The target is cyanate hydratase from Polaromonas sp.

Target sequence: MNRNDITEKIITTKVAKGITWESVAKKVGLSKEWVTAGCLGQMTFDEKQAKVVGKIFGLTAEEQKWLQVVPYKGSLPTPVPTDPLIYRWYEIVSVYGTTIKELIHEEFGDGIMSAIDFSMDIVRQPDPKGDRVNVVLSGKFLPYKTY

Starting binder: GKSPKELKEESKIELQNAFLAAFKSKGNLEEELIEVRKAIREFLKNGGTILEIAILMVQAANQAKKFLPQKELSEIGDELEYIVMEFAKAQQ

In silico complex, binder last:
């Protein structure tokens, strides 16, 4: 038994019972983005959170301990994935990464956007011509330190 | 001896622990940041990548949310982000 076995059980149960990630997040009491990442093996749950997830997905006490293990790596099997939805994020960085850098530096100066003091929100934007996916990324600007 | 894969995995675990120790420093942050730099160097030497380092850092920060309020998490996180950025620039 390893951590991937627990992720597979969660996904299988999710499909079988029609569970949504949003409903799991509501019961855990955290954002759906963070809780989904945790269920997929990319964040670490505390004991209380692991019990809540375990109750939802029918996990044993031993399996719940696996939800508390620190992740060792990202979830992707290759550096550039072939899944069309995931690949689009690589395409966005490839095409617009330099634009993002130039515009952030112009507005904020030399520095980076934090991936620790950071949040993500994924929202449906209704549109009569077809609904849009809105992804809002908010990270603290970290100015490059000078001497 | 140990294989290259085993050396990489061991240095990865040490780097994870170094990131967590920084969040647990309680006023001894400067010493823990020295250990973080050493662990990053060793992980890179054993075939680790900047992307893997960044992932490990974010994962440690998320685990630290269990015992740190947001203000302290952000302050220590900023220092770790600057260290990783230094190594990323050095890899150019």
């Amino acid at each position: 038994m390893n951590r991937n076995d627990i992720t597979e059980k969660i996904i299988t149960t999710k499909v079988a019972k029609g569970i949504t990630w949003e409903s799991v997040a509501k019961k855990v009491g955290l954002s759906k983005e963070w809780v989904t990442a945790g269920c997929l093996g990319q964040m670490t749950f505390d004991e209380k959170q692991a019990k809540v997830v375990g109750k939802i997905f029918g996990l044993t006490a031993e399996e719940q301990k696996w939800l508390q293990v620190v992740p060792y790596k990202g979830s992707l099997p290759t550096p550039v994935p072939t899944d069309p939805l995931i690949y689009r994020w690589y395409e966005i960085v490839s095409v617009y990464g330099t634009t993002i850098k130039e515009l952030i530096h112009e507005e904020f100066g030399d520095g980076i956007m934090s991936a620790i003091d950071f949040s993500m929100d994924i929202v449906r934007q209704p549109d009569p011509k077809g609904d849009r996916v809105n992804v809002v990324l908010s990270g603290k600007f970290l100015p490059y330190k000078t001497y | 001896g140990k294989s290259p894969k085993e050396l990489k995995e061991e240095s990865k675990i040490e780097l994870q622990n170094a990131f967590l120790a920084a969040f647990k420093s309680k006023g001894n942050l400067e010493e823990e940041l020295i250990e973080v730099r050493k662990a990053i160097r060793e992980f890179l030497k054993n075939g680790g990548t900047i992307l893997e380092i960044a992932i490990l850092m974010v994962q440690a920060a998320n685990q630290a949310k269990k015992f740190l309020p947001q203000k302290e998490l952000s302050e220590i996180g900023d220092e770790l982000e600057y260290i990783v950025m230094e190594f990323a620039k050095a890899q150019q």

All structures and binding changes here come from a model's predictions of each variant's interface, and none has been measured.

The first candidate, Asn62Trp, is predicted to weaken binding. On the binder's third helix, Asn62 hydrogen-bonds to the target's Trp34 and rests against that ring and Met43. With tryptophan, the model cannot place the binder reliably, perhaps because the site has no room for so large a group. The starting design remains the parent, the best design so far and the base for the next mutation.

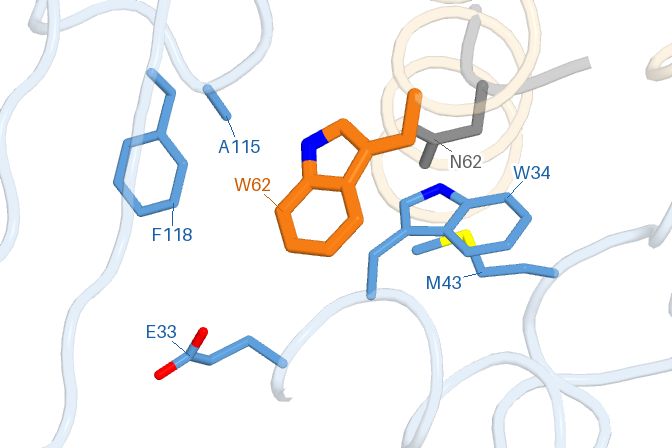
Asn62Trp near target Trp34, Met43 and Ala115, with the old side chain in gray, the new one in orange and target residues in blue. The close-ups each come from a single predicted structure, whose polar contacts are dashed; the text follows the consensus of the predictions, so the two can differ.

Gln59Asn, on the same helix, leaves predicted binding about where it was. The amide is one carbon shorter but still touches the target's Pro71. Elsewhere, binder Gln16 gains contact with target Val70, while binder Ser74 loses its packing against target Asp117 and its hydrogen bond to Lys140. These shifts may offset each other, and the parent stays.

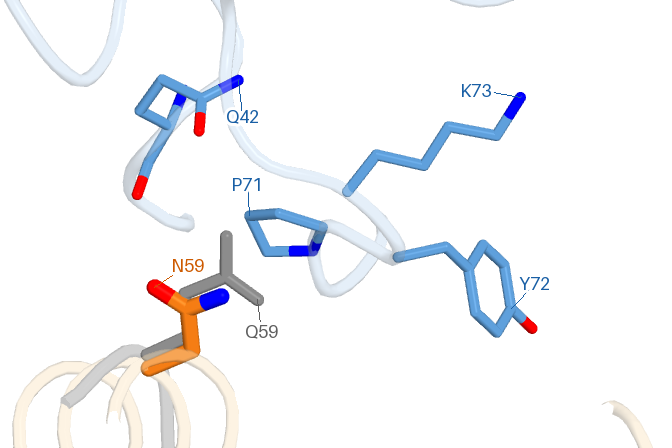
Gln59Asn beside target Gln42, Pro71, Tyr72 and Lys73.

On the fourth helix, Ser74Asn performs much like the parent in silico and is not kept. The serine hydroxyl hydrogen-bonds to the target's Asp117 and Lys140. Asparagine could in principle do similar work, but this candidate's modelled position is too uncertain to tell.

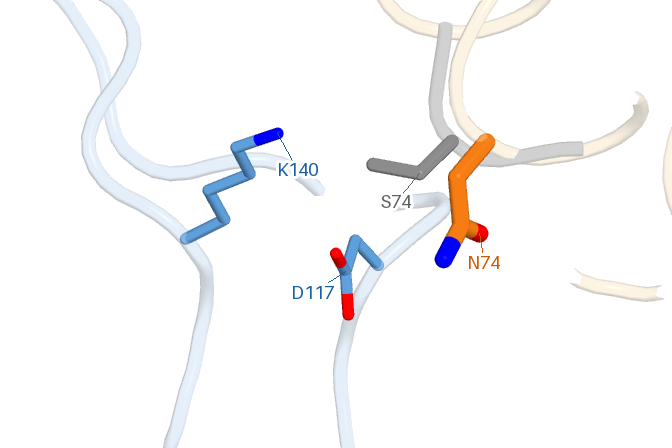
Ser74Asn with target Asp117 and Lys140.

Tyr82Asp is expected to reduce affinity, so the tyrosine stays. From the fourth helix it lies against the target's Leu142, Pro143 and Lys145 and hydrogen-bonds to the Pro143 backbone. The aspartate variant yields no dependable complex. A short, charged side chain is probably a poor substitute for a ring covering this largely nonpolar surface.

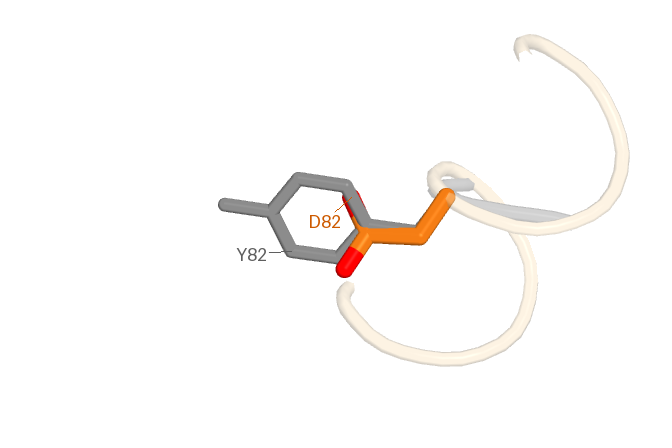
Tyr82Asp, with the parent overlaid on the candidate's pose.

Lys12Val, on the first helix, slightly outperforms the parent in silico. Lysine touches the target's Tyr72 and hydrogen-bonds to its backbone, whereas valine keeps only the nonpolar contact. Binder Ser74 also stops packing against target Asp117. These losses do not explain the gain, though a compact hydrophobic group may suit the tyrosine ring. Val12 is carried forward.

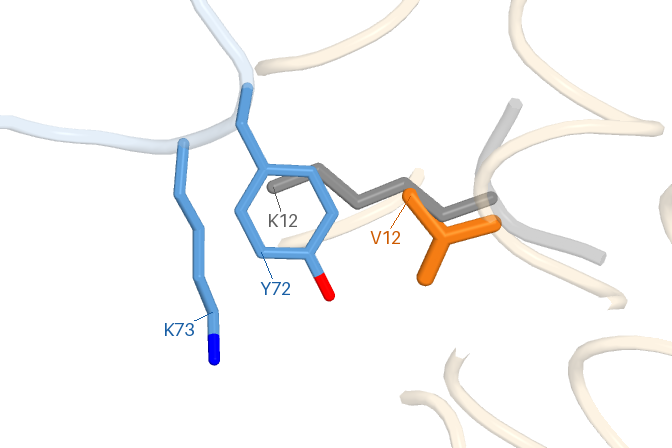
Lys12Val next to target Tyr72 and Lys73.

Asp78Glu + Tyr82Glu + Met85Phe, all on the fourth helix, is predicted to weaken binding slightly. Glu78 preserves the salt bridge to target Lys140, and Phe85 meets target Ile112 and Tyr144 as methionine did. Glu82 forms a salt bridge with target Lys145 but gives up tyrosine's hold on Leu142 and Pro143. That trade may be the cost, although the mutations are not tested separately, and none is kept.

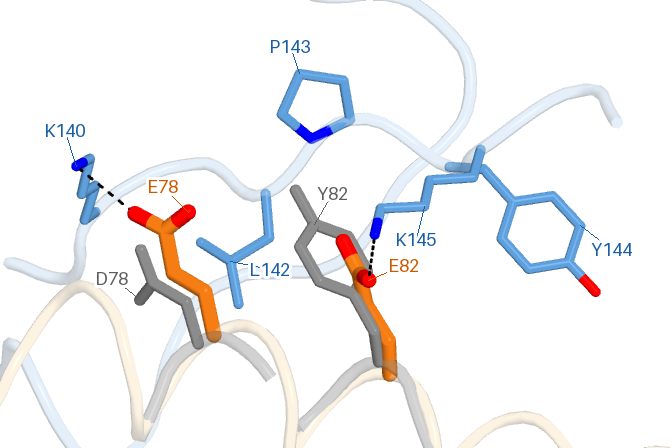
Tyr82Glu and Asp78Glu along target Lys140, Leu142, Pro143 and Lys145.

With Glu81Pro, expected affinity falls sharply. The binder's Glu81 hydrogen-bonds to target Ser114 and the Ala115 backbone while nestling against Ile116 and Leu142. Proline cannot make those bonds and tends to disrupt helices, and either effect could explain why no credible binding arrangement emerges. The parent keeps its glutamate.

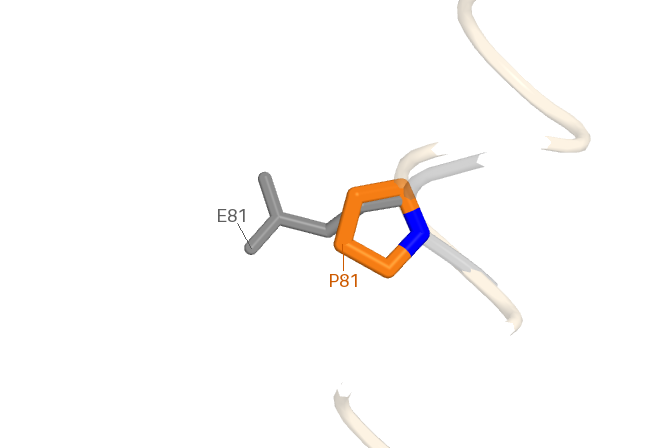
Glu81Pro, with the parent superimposed on the candidate's pose.

Leu73Phe makes no appreciable difference to predicted binding. This fourth-helix leucine has no consistent target contact, while the larger phenylalanine reaches the target's Ile116. Binder Glu9 and Gln16 gain hydrogen bonds to target Tyr72, but binder Gln63 and Lys66 lose their packing against target Val70 and Asp46, respectively. The interface seems to be rearranged without net benefit, and Leu73 stays.

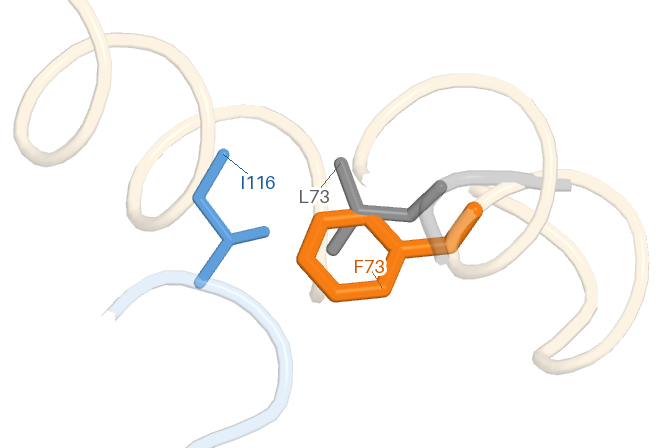
Leu73Phe beside target Ile116.

Glu52Tyr + Ser74Trp + Lys89Ile underperforms badly in silico and is dropped. In the parent, Glu52 on the third helix has no steady partner, Ser74 bonds to target Asp117 and Lys140, and Lys89 on the fourth helix leans on target Tyr144. The candidate cannot be docked with confidence. Tryptophan may crowd the small polar site at 74, but either of the other mutations could contribute.

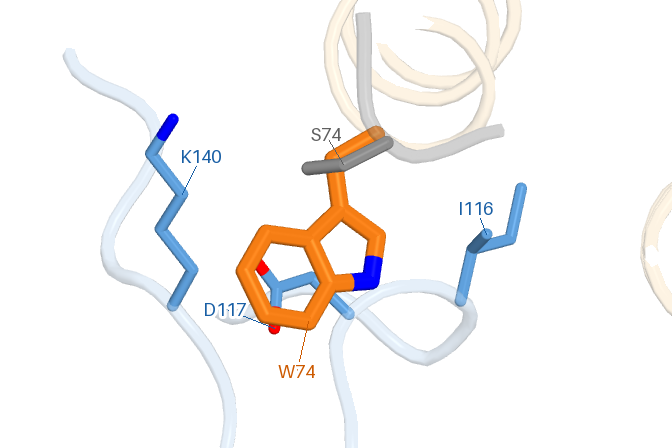
Ser74Trp with target Ile116, Asp117 and Lys140.

Gln59Asn returns, now on the parent carrying Val12, and is predicted to strengthen binding. Where glutamine touches only the target's Pro71, asparagine also meets Val70 and hydrogen-bonds to the Thr44 backbone. Binder Glu52 and Ile55 settle against target Tyr72, binder Gln16 replaces Gln63 against target Val70, and binder Asn62 loses touch with target Met43. Since the same mutation was neutral earlier, its benefit appears to depend on the residue at 12. This candidate becomes the parent.

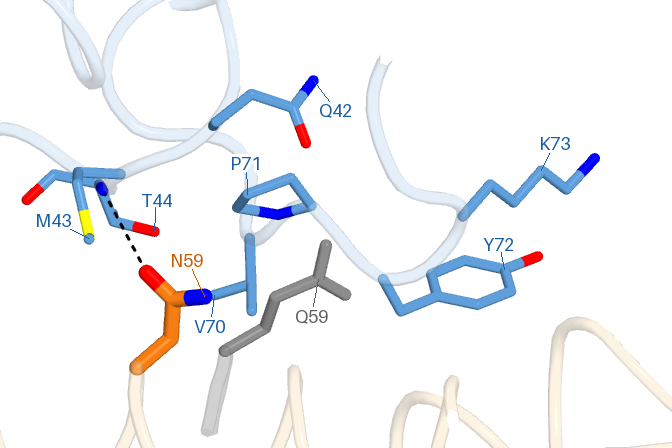
Gln59Asn among target Thr44, Val70, Pro71 and Tyr72.

Gln16Phe + Lys65Arg + Asp78Ser is expected to enhance affinity. Phe16, on the first helix, offers target Val70 a more hydrophobic partner. On the third helix, Arg65 hydrogen-bonds to the backbone of target Ile116, where lysine had no lasting contact. Ser78 gives up the salt bridge to target Lys140 and only grazes that residue and Leu142, while target Asp117 gains a hydrogen bond from binder Gln70 and packing from Ser74. No single mutation can be credited, and all three pass into the new parent.

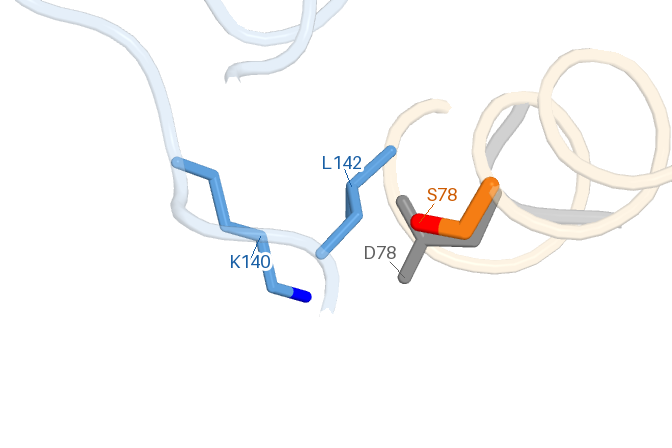
Asp78Ser near target Lys140 and Leu142.

For Val12Gln + Lys66Asn + Lys89Leu, the prediction is much weaker binding. The set replaces the valine against target Tyr72, the third-helix lysine now salt-bridged to target Asp46, and the lysine against target Tyr144. Losing the charge pair could matter, but without a trustworthy structure the cause remains open. The parent is unchanged.

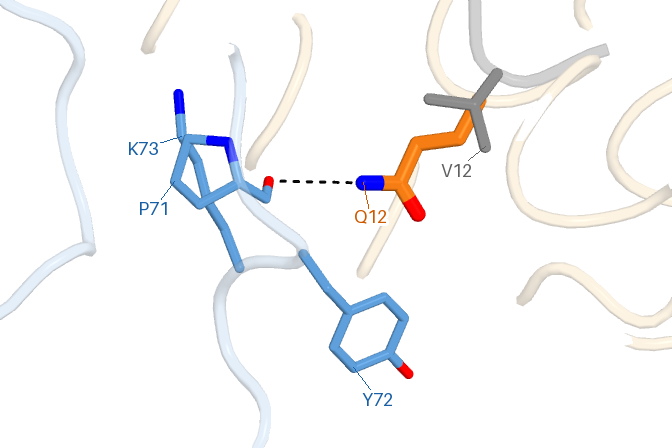
Val12Gln beside target Pro71, Tyr72 and Lys73.

Glu52Met is roughly level with the parent in silico and is not adopted. Both side chains lie against target Tyr72, suggesting that this contact does not need a charge. Small gains elsewhere, including binder Tyr82 against target Tyr144, come as binder Glu79 and Tyr82 let go of target Lys145.

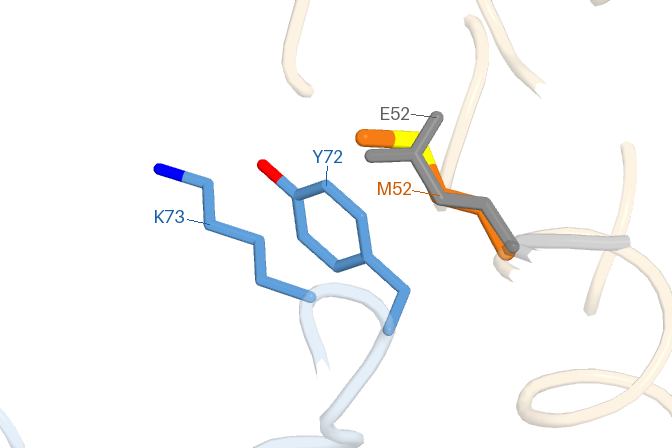
Glu52Met next to target Tyr72 and Lys73.

Gln70His is expected to reduce affinity greatly, and the glutamine is retained. Early in the fourth helix, Gln70 hydrogen-bonds to target Asp117, whereas the histidine variant has no convincing placement. A rigid ring may be unable to reproduce the flexible amide's geometry, though that bond alone hardly explains so large a drop.

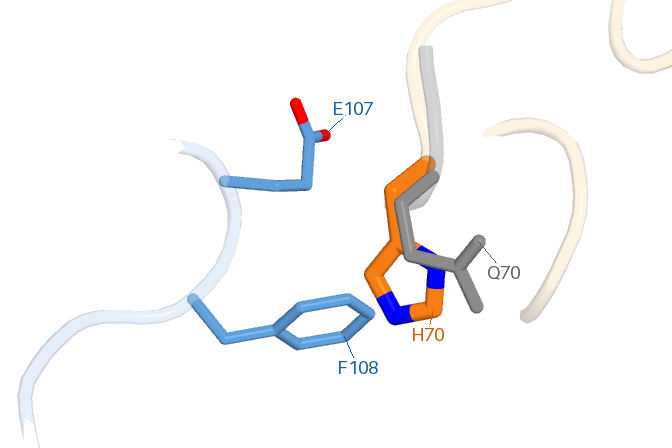
Gln70His, with the parent overlaid on the candidate's pose and target Glu107 and Phe108 drawn.

Asn59Leu underperforms the parent by a wide margin in silico and is set aside. Leucine is similar in size, but its side chain cannot hydrogen-bond to the target's Thr44 backbone, and it lies against Pro71, Tyr72 and Lys73 instead. Binder Val12, Glu52 and Ile55 all lose contact with target Tyr72. New contacts, including binder Phe16 with that tyrosine and binder Gln63 with target Thr44, apparently do not compensate.

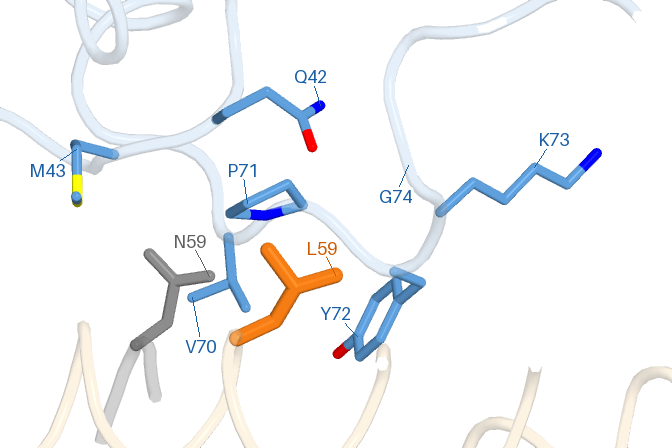
Asn59Leu among target Val70, Pro71, Tyr72 and Lys73.

The best design overall carries Lys12Val + Gln16Phe + Gln59Asn + Lys65Arg + Asp78Ser. It far outperforms the starting binder in silico, with moderate confidence in its predicted interface.

Final binder: GKSPKELKEESVIELFNAFLAAFKSKGNLEEELIEVRKAIREFLKNGGTILEIAILMVNAANQARKFLPQKELSEIGSELEYIVMEFAKAQQ

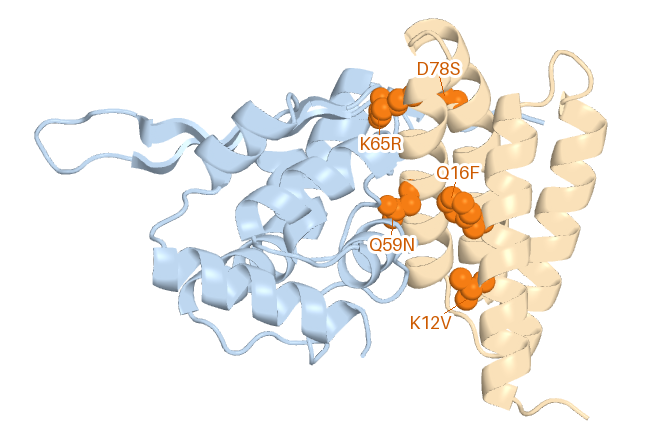
The final complex, with the target in pale blue, the binder in pale orange and side chains that differ from the start as orange spheres.

Against this target, the predictions favor a binder that covers the target's Val70 to Tyr72 stretch with mostly nonpolar side chains, here Val12, Phe16, Ile55 and Leu56, with either glutamate or methionine at 52. Alongside Val12, they prefer a short amide at binder position 59 that can reach the target's Thr44 backbone. Binder Met57, Val58 and Ala61 cover target Ala115 and Ile116, while Tyr82 and Met85 supply an aromatic ring and hydrophobic bulk for target Ile112 and Leu142 to Tyr144.

The favored polar contacts are binder Glu81 with target Ser114 and Ala115, and binder Gln70 and a small polar residue at 74 near target Asp117. Basic side chains at binder positions 65 and 66 reach the target's Ile116 backbone and Asp46, respectively, though these positions, like 16, 78, 85 and 89, were changed only in combinations. The predictions argue against tryptophan at 62, proline at 81, histidine at 70, leucine at 59 and aspartate at 82, and more tentatively against a bulky residue at 74 or the loss of Lys89.